Engineer: How does a nanobody hold a surface patch that is greasy in places, carries both a positive and a negative side chain, and exposes polar backbone at the chain's start? That is the problem on nicotinamide-nucleotide amidohydrolase PncC from Bacteria. Here are the two starting chains, each numbered straight along its sequence rather than by an antibody scheme.

Target: MKSLVPKIADALLARRWTLATAESCTGGMIGAALTDLSGSSAWYLGGVIAYANSVKMKLLHVLEATLDAHGAVSPETARAMAQGIAQAVGADCAIAVTGIAGPTGGTPEKPVGLVYIATTTPTGINVQAYHFDGSRAAIRSTATRAACQQLLDHLHSPPATT

Starting nanobody: QVQLQESGGGLVQAGGSLRLSCTVSGRLDDDDDLGWFRQAAGKGREFVAAMEWDGDVTYHTDSVKGRFTISKDSAKNTMYLQMNSLKPEDTAVYYCAHGRFVYRLSDPEEYKNWGQGTQVTVSS

Predicted complex (target, then binder):
């Protein structure tokens, strides 16, 4: 995190882009890591901890149909959370995280350690599935690092269209 | 390149304690992950414990939880494994390992650098 966040800040500042976060299983850890860097108010707008589905719907405008069809832990919900927070606060970029940190709450189809991370920039949306292991604390910490790394990779990617 | 050296192994009676050390050459930061693995005779490497180097997060496999504690001394660039209440089934060669951005803490393939190993033998 200490090496990732300054690189994210540099990439955002170079483009005059802003960032917001929508967090479920990480419980605000991404926002905490981003704001640990002095001067983060220049590029970080804020976020929502959308732990309950009602918060995803009310504050992030995730559709009930999306949650019914795919569940809270899905690429569709992660994408909707990222789009929702960016729209709600007027950010250029977003990170959204939804997953199962455990030790309970997993199923054979969606096991403990399954986390979807969505990142959006003006160039597009990337959604990835991750399969972390370890304790609840380890899964949440690793998901936080992966989310920041995924955003940094997205910021360094060329535009998807000509 | 990161280089690792284990020490502190030996022979101990069941119920006893040992502390293993892993001294690391090179600079480590919060993107570096360290782990302890063990290999009993005729078996593959088994995960024991891991930690983020410059963070608060540790993880222990279930069979050692409550008995083993991973820790560090940042000033000495050294990771430790405190092993209490040792059992004969803890007998193995213990390895320290290093990787960057390890997503699967228990997966030995995610760790790029390894020590030479130190033998721990627990007699009944």

Analyst: Everything here is computed: the structures are models, and each change in binding reflects how a structure prediction model rates that variant's interface, not a measurement. In the starting model, the nanobody's D30 and D31 (CDR1) hydrogen-bond to the target's first residues, M1 to S3. D33 (CDR1) and E52 (CDR2) form salt bridges with the target's R145. In CDR3, F101 rests on the target's L4, Y103 lies among Y130, F132, T142 and A146, R104 sits against H131, and L105 and S106 bond to D133.

Engineer: Start in CDR3 with Y103→K. What does trading that ring for a charged chain do?

Analyst: It is expected to be a stronger binder, so K103 is carried forward. Y103 touches Y130, F132, T142 and A146; K103 keeps only Y130 and F132. The backbone of V102 gains a hydrogen bond to R145, while E52 loses its contacts with R145, salt bridge included. Contact totals don't explain the gain; perhaps a polar chain simply suits this spot better than a ring.

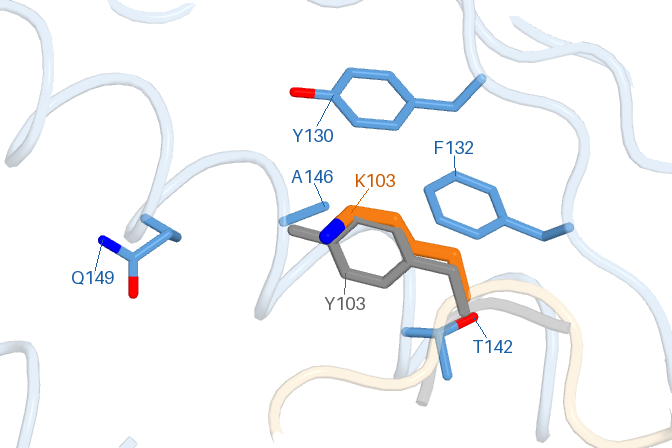
Close-up of Y103→K, with the old side chain in gray, the new one in orange and the target's Y130, F132, T142, A146 and Q149 in blue. In every panel, a dashed line is a polar contact in that particular model; the text counts only contacts that most of the models share.

Engineer: And K103→F, which puts a ring back, this time without a hydroxyl?

Analyst: This substitution is expected to hurt, and K103 stays. F103 recovers all four neighbors that Y103 had, and E52 regains its salt bridge with R145, yet the prediction still falls. That fits the idea that an aromatic side chain is a poor match here, however many residues it touches.

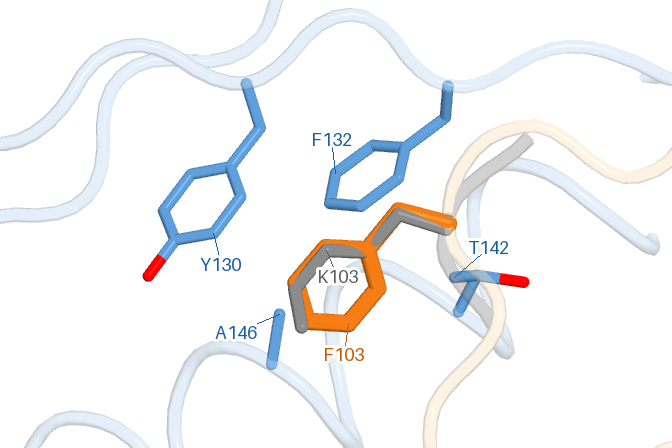
Close-up of K103→F with the target's Y130, F132, T142 and A146.

Engineer: Next come two substitutions at once, D31→T in CDR1 plus F101→I in CDR3. How does the pair fare?

Analyst: Together they are expected to help greatly, and both are carried forward. D31 gives up its hydrogen bond to S3, and T31 rests on L4 instead. F101 touches L4, R145 and Q149; I101 leaves L4 and sits against R145, A146 and Q149. E52 again pairs with R145, and D29 now touches S3. One possible reason is that smaller, uncharged side chains fit better beside L4 and A146, but this design cannot say which substitution matters more.

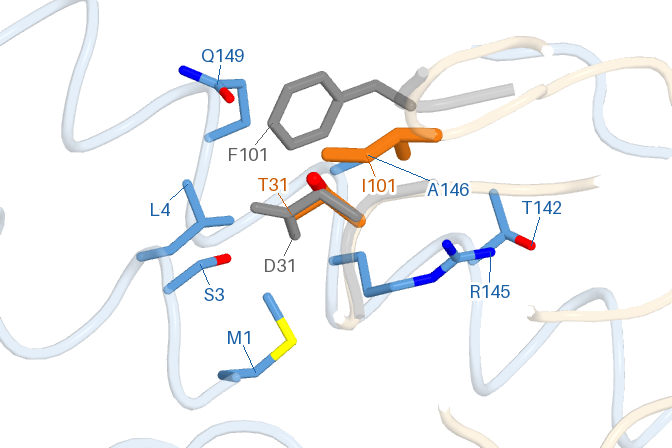
Close-up of D31→T plus F101→I with the target's M1, S3, L4, T142, R145, A146 and Q149.

Engineer: Now D30→Y, in CDR1 at the target's first residues. What happens?

Analyst: It is expected to be a much weaker binder, so D30 stays. In the best design so far, the D30 side chain hydrogen-bonds to the backbone of M1, K2 and S3, and to S3 itself. Y30 has none of those bonds; it lies against M1 and R145, and its own backbone bonds to R145. The likely cost is the loss of a compact, charged hydrogen-bonding group.

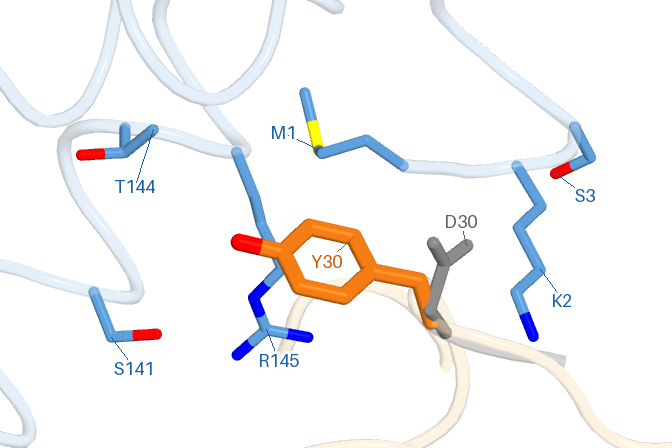
Close-up of D30→Y with the target's M1, K2, S3, S141, T144 and R145.

Engineer: What about D30→F, a ring with no polar group at all?

Analyst: A large drop is predicted here too; it is expected to hurt badly, and D30 remains. F30 touches S3, L4 and R145, but the side-chain hydrogen bonds to the first three residues are gone. Added greasy contact apparently doesn't pay for them.

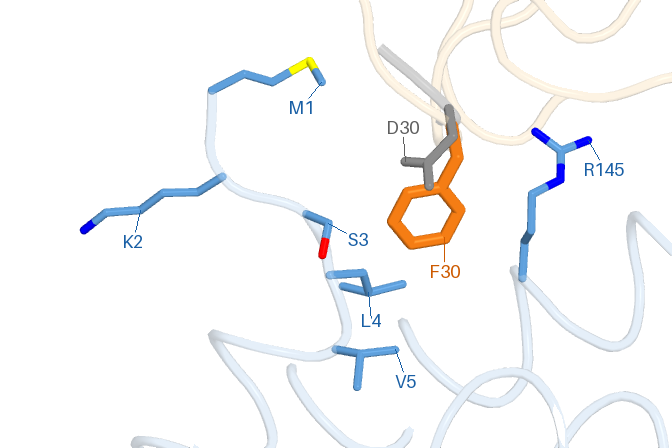
Close-up of D30→F with the target's M1, K2, S3, L4, V5 and R145.

Engineer: Back to CDR3: I101→M swaps a branched side chain for a longer, flexible one. Does it matter?

Analyst: Yes, it is expected to be a weaker binder, and I101 is kept. M101 reaches L4 and still touches R145, but leaves A146 and Q149. The V102 backbone gains a bond to R145 and R104 gains contact with D133, so the change isn't all loss. Isoleucine's compact shape may simply fill this spot better.

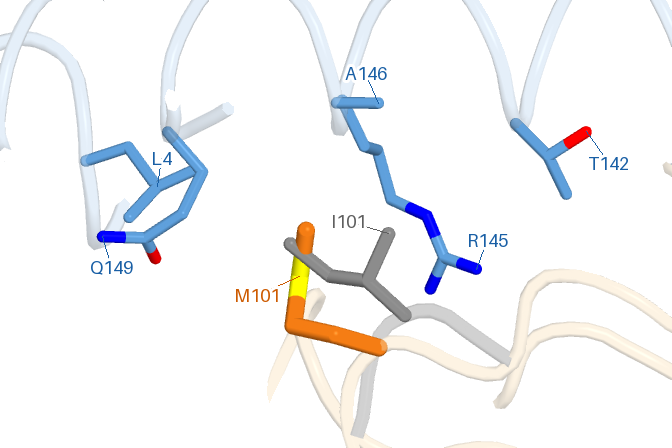
Close-up of I101→M with the target's L4, T142, R145, A146 and Q149.

Engineer: And Y59→I in CDR2, which removes a ring beside G134?

Analyst: It is expected to hurt badly, so Y59 stays. I59 still touches G134 and adds D133, but contacts shift elsewhere: E52 loses its hydrogen bond to S141, I101 leaves A146, and K103 loses its backbone pairing with D133. A flat aromatic ring probably suits the glycine better than a branched aliphatic chain.

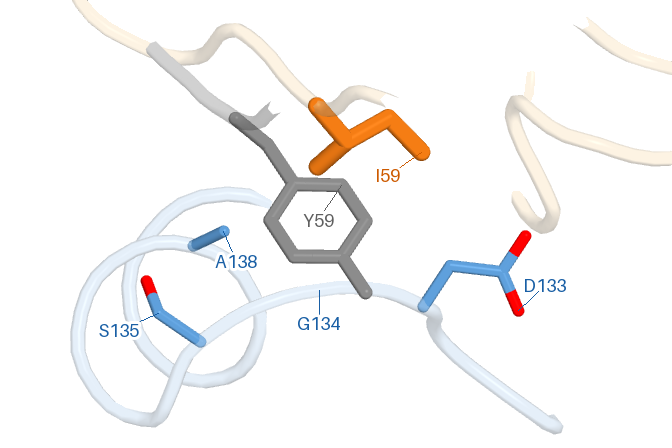
Close-up of Y59→I with the target's D133, G134, S135 and A138.

Engineer: Another double: D30→G in CDR1 plus L105→I in CDR3, where the L105 backbone bonds to D133. What is the result?

Analyst: The pair is expected to be a much weaker binder, and neither is carried forward. The model doesn't place either new residue reliably, so their contacts can't be read. Glycine has no side chain to replace D30's hydrogen bonds, which may account for part of the fall, but the two effects can't be separated.

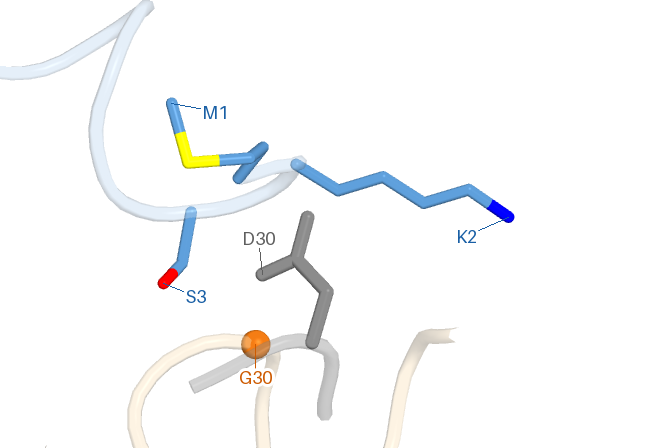
Close-up of D30→G with the target's M1, K2 and S3.

Engineer: Return to position 103 with K103→N, shorter and uncharged but still polar. Where does that land?

Analyst: It is expected to be a stronger binder, and N103 becomes part of the best design so far. K103 touches Y130 and F132; N103 keeps F132 alone. The backbone pairing between residue 103 and D133 survives. So the positive charge isn't essential here, and a small polar side chain seems to be enough.

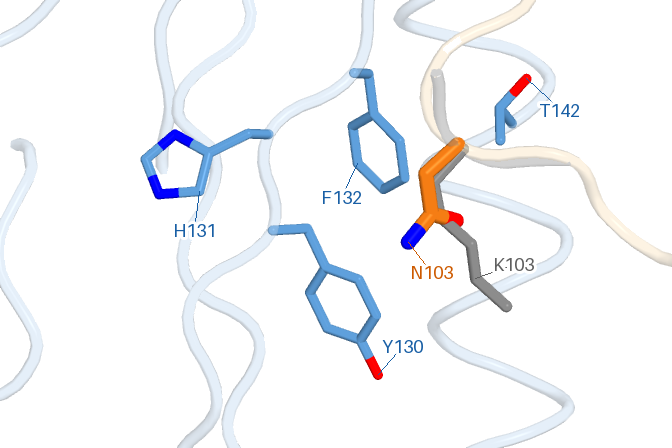
Close-up of K103→N with the target's Y130, H131, F132 and T142.

Engineer: Its neighbor next: R104→H, a smaller side chain with a weaker positive character. What follows?

Analyst: It is expected to hurt badly; R104 stays. The R104 side chain hydrogen-bonds to the backbone of H131 and lies against H131 and D133. H104 keeps only D133. Arginine's longer reach and lasting positive charge, next to an acidic residue, are the plausible advantage.

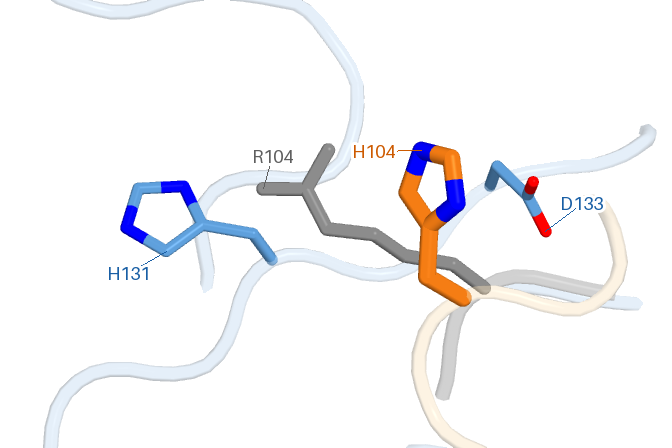
Close-up of R104→H with the target's H131 and D133.

Engineer: Then D30→T, which is small and can still hydrogen-bond, but has no charge?

Analyst: It is expected to be a much weaker binder, and D30 is kept. D30 touches M1 and bonds to the backbone of K2 and S3, and to S3 itself. The model doesn't settle on a position for T30, so its contacts are unknown. The result suggests that a hydroxyl can't stand in for the carboxylate.

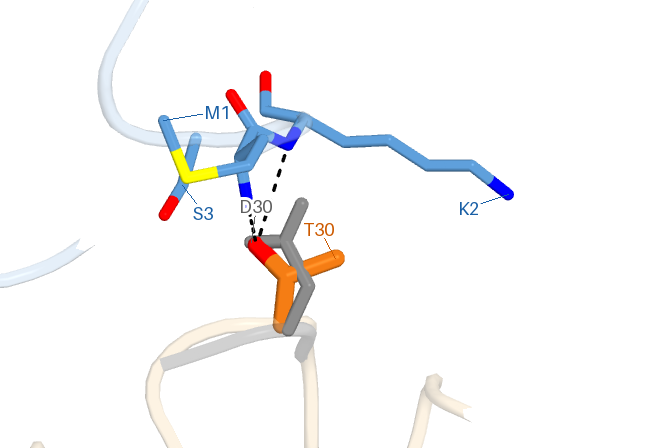
Close-up of D30→T with the target's M1, K2 and S3.

Engineer: V102→M lengthens a CDR3 side chain that has only a slight contact with T142. Is that tolerated?

Analyst: Not according to the prediction: it is expected to hurt badly, so V102 stays. M102 makes only marginal contact with F132 and T142. Meanwhile R100 loses its hydrogen bond to Q149, and R104 loses its bond to the H131 backbone. The longer side chain may disturb the loop around it.

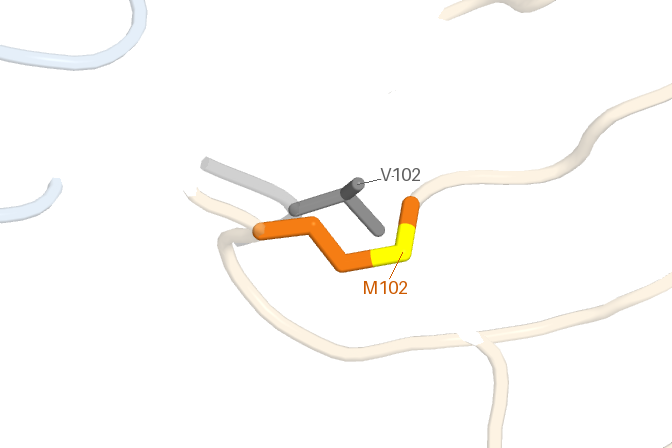
Close-up of V102→M, where no target residue is close enough to be drawn.

Engineer: T31→G in CDR1 strips away the side chain that rests on L4. What does that do?

Analyst: It is expected to be a much weaker binder, and T31 remains. G31 has only a faint contact with R145. D29 leaves S3, R100 loses its bond to Q149, and I101 leaves A146. Glycine offers nothing to cover L4 and makes the loop more flexible, either of which could contribute.

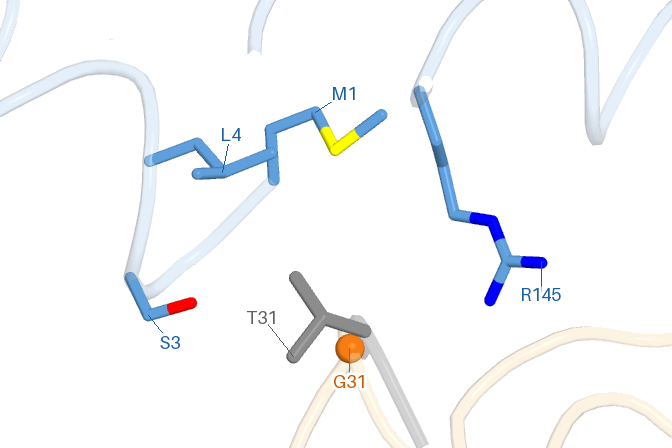
Close-up of T31→G with the target's M1, S3, L4 and R145.

Engineer: I101→T keeps the branching but makes the side chain more polar. How does it compare?

Analyst: It is expected to hurt badly, and I101 is retained. T101 keeps R145 but leaves A146 and Q149. The R100 bond to Q149 and the N103 backbone pairing with D133 also go, while N103 gains Y130 and the V102 backbone bonds to R145. Greasy bulk appears to matter here, not just a branched shape.

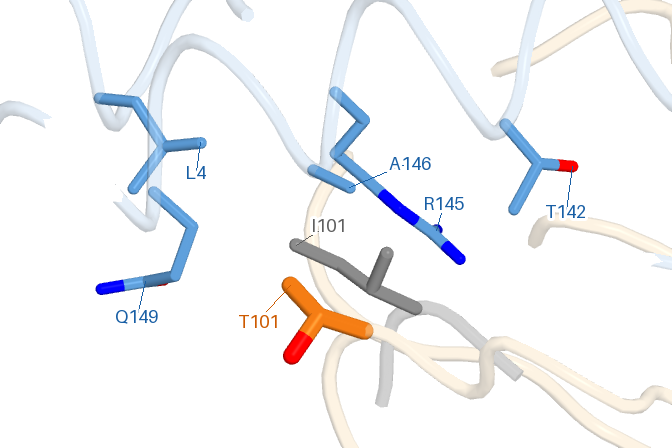
Close-up of I101→T with the target's L4, T142, R145, A146 and Q149.

Engineer: L105→A trims position 105 on its own. Does the backbone bond to D133 carry it?

Analyst: No; it is expected to be a much weaker binder, so L105 stays. The bond to D133 is intact and no other contact changes, so the contacts don't explain the drop. Lost side-chain bulk is the obvious suspect.

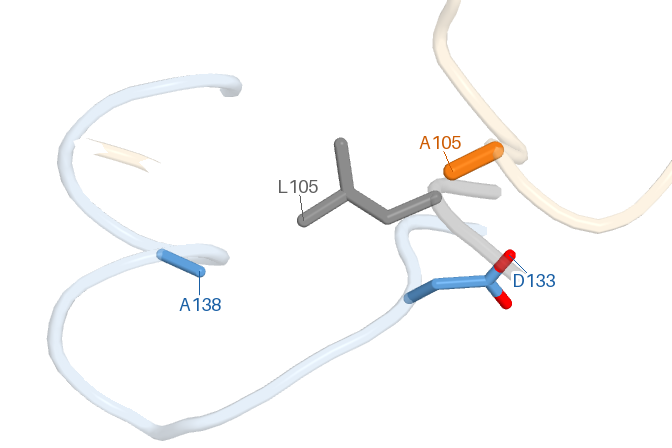
Close-up of L105→A with the target's D133 and A138.

Engineer: And L105→D, an acid at the same place?

Analyst: It is expected to hurt badly, and L105 is kept. The backbone bond to D133 persists once more, but D105 places a second negative charge near D133. Repulsion is a likely cost, on top of losing a greasy side chain.

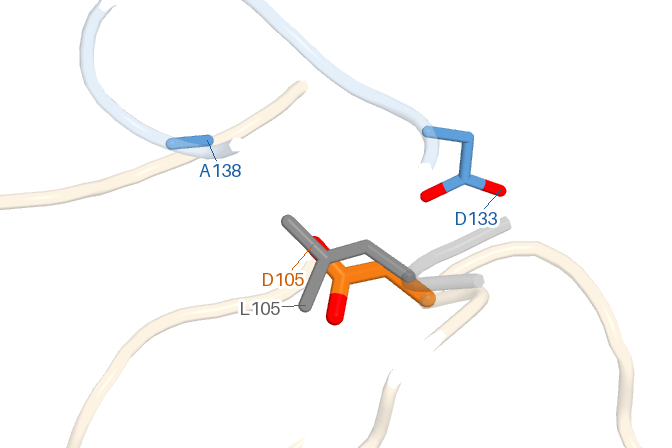
Close-up of L105→D with the target's D133 and A138.

Engineer: Now I101→F plus L105→R, both in CDR3. What comes of the pair?

Analyst: It is expected to be a much weaker binder, and neither is carried forward. F101 regains L4 and keeps R145 and Q149 but leaves A146. R105 keeps the backbone bond to D133 and adds a hydrogen bond to T142, yet its charge sits near R145, also positive. E52 loses its bond to S141 and its packing against R145, and R100 loses Q149. Like charges may contribute, but the two substitutions can't be judged apart.

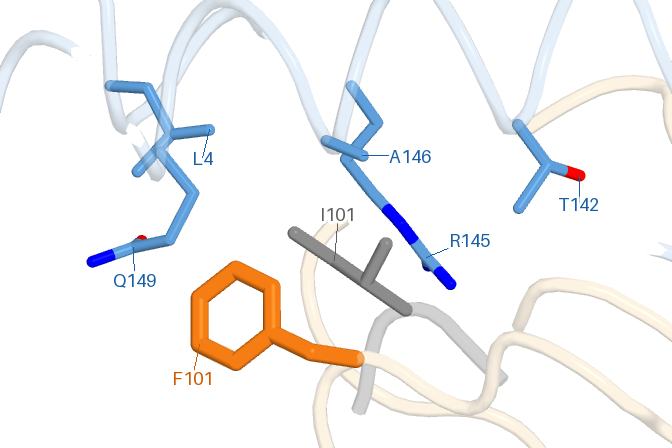
Close-up of I101→F with the target's L4, T142, R145, A146 and Q149.

Engineer: So which design finishes as the best, and how does it compare with the start?

Analyst: It is the one carrying D31→T, F101→I and Y103→N, and it is expected to be a much stronger binder than the starting nanobody.

Final nanobody: QVQLQESGGGLVQAGGSLRLSCTVSGRLDDTDDLGWFRQAAGKGREFVAAMEWDGDVTYHTDSVKGRFTISKDSAKNTMYLQMNSLKPEDTAVYYCAHGRIVNRLSDPEEYKNWGQGTQVTVSS

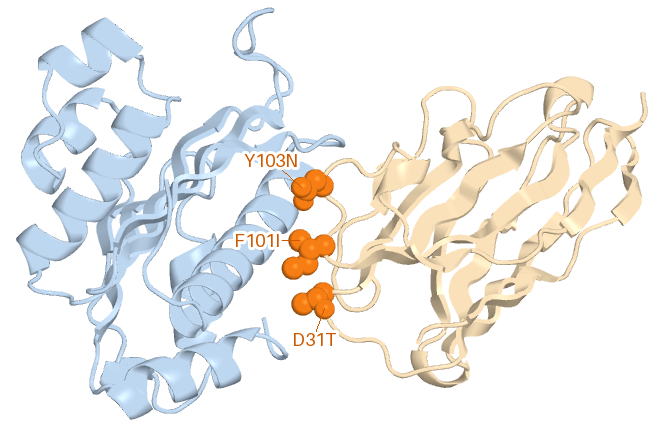
The whole final complex, with the target in pale blue, the binder in pale orange and the side chains that differ from the start as orange spheres.

Engineer: What does this target want from a binder?

Analyst: The predictions favor an aspartate at position 30, facing the backbone at the target's first residues; aromatic rings and threonine both fare much worse there. Position 31 favors threonine over glycine beside L4, though its advantage over aspartate was seen only alongside F101→I. Position 101 favors isoleucine, greasy and compact, by R145, A146 and Q149; methionine is weaker and threonine much weaker.

At 103, near F132, the predictions favor a small polar side chain and go against aromatic ones. They also favor keeping arginine at 104 for H131 and D133, tyrosine at 59 over G134, and valine at 102. Leucine is favored at 105, where alanine fares much worse and so does an acid, close to D133. D33 and E52 pair with R145 and S106 bonds to D133 in the final model, but none of the three was varied, so their importance is only inferred.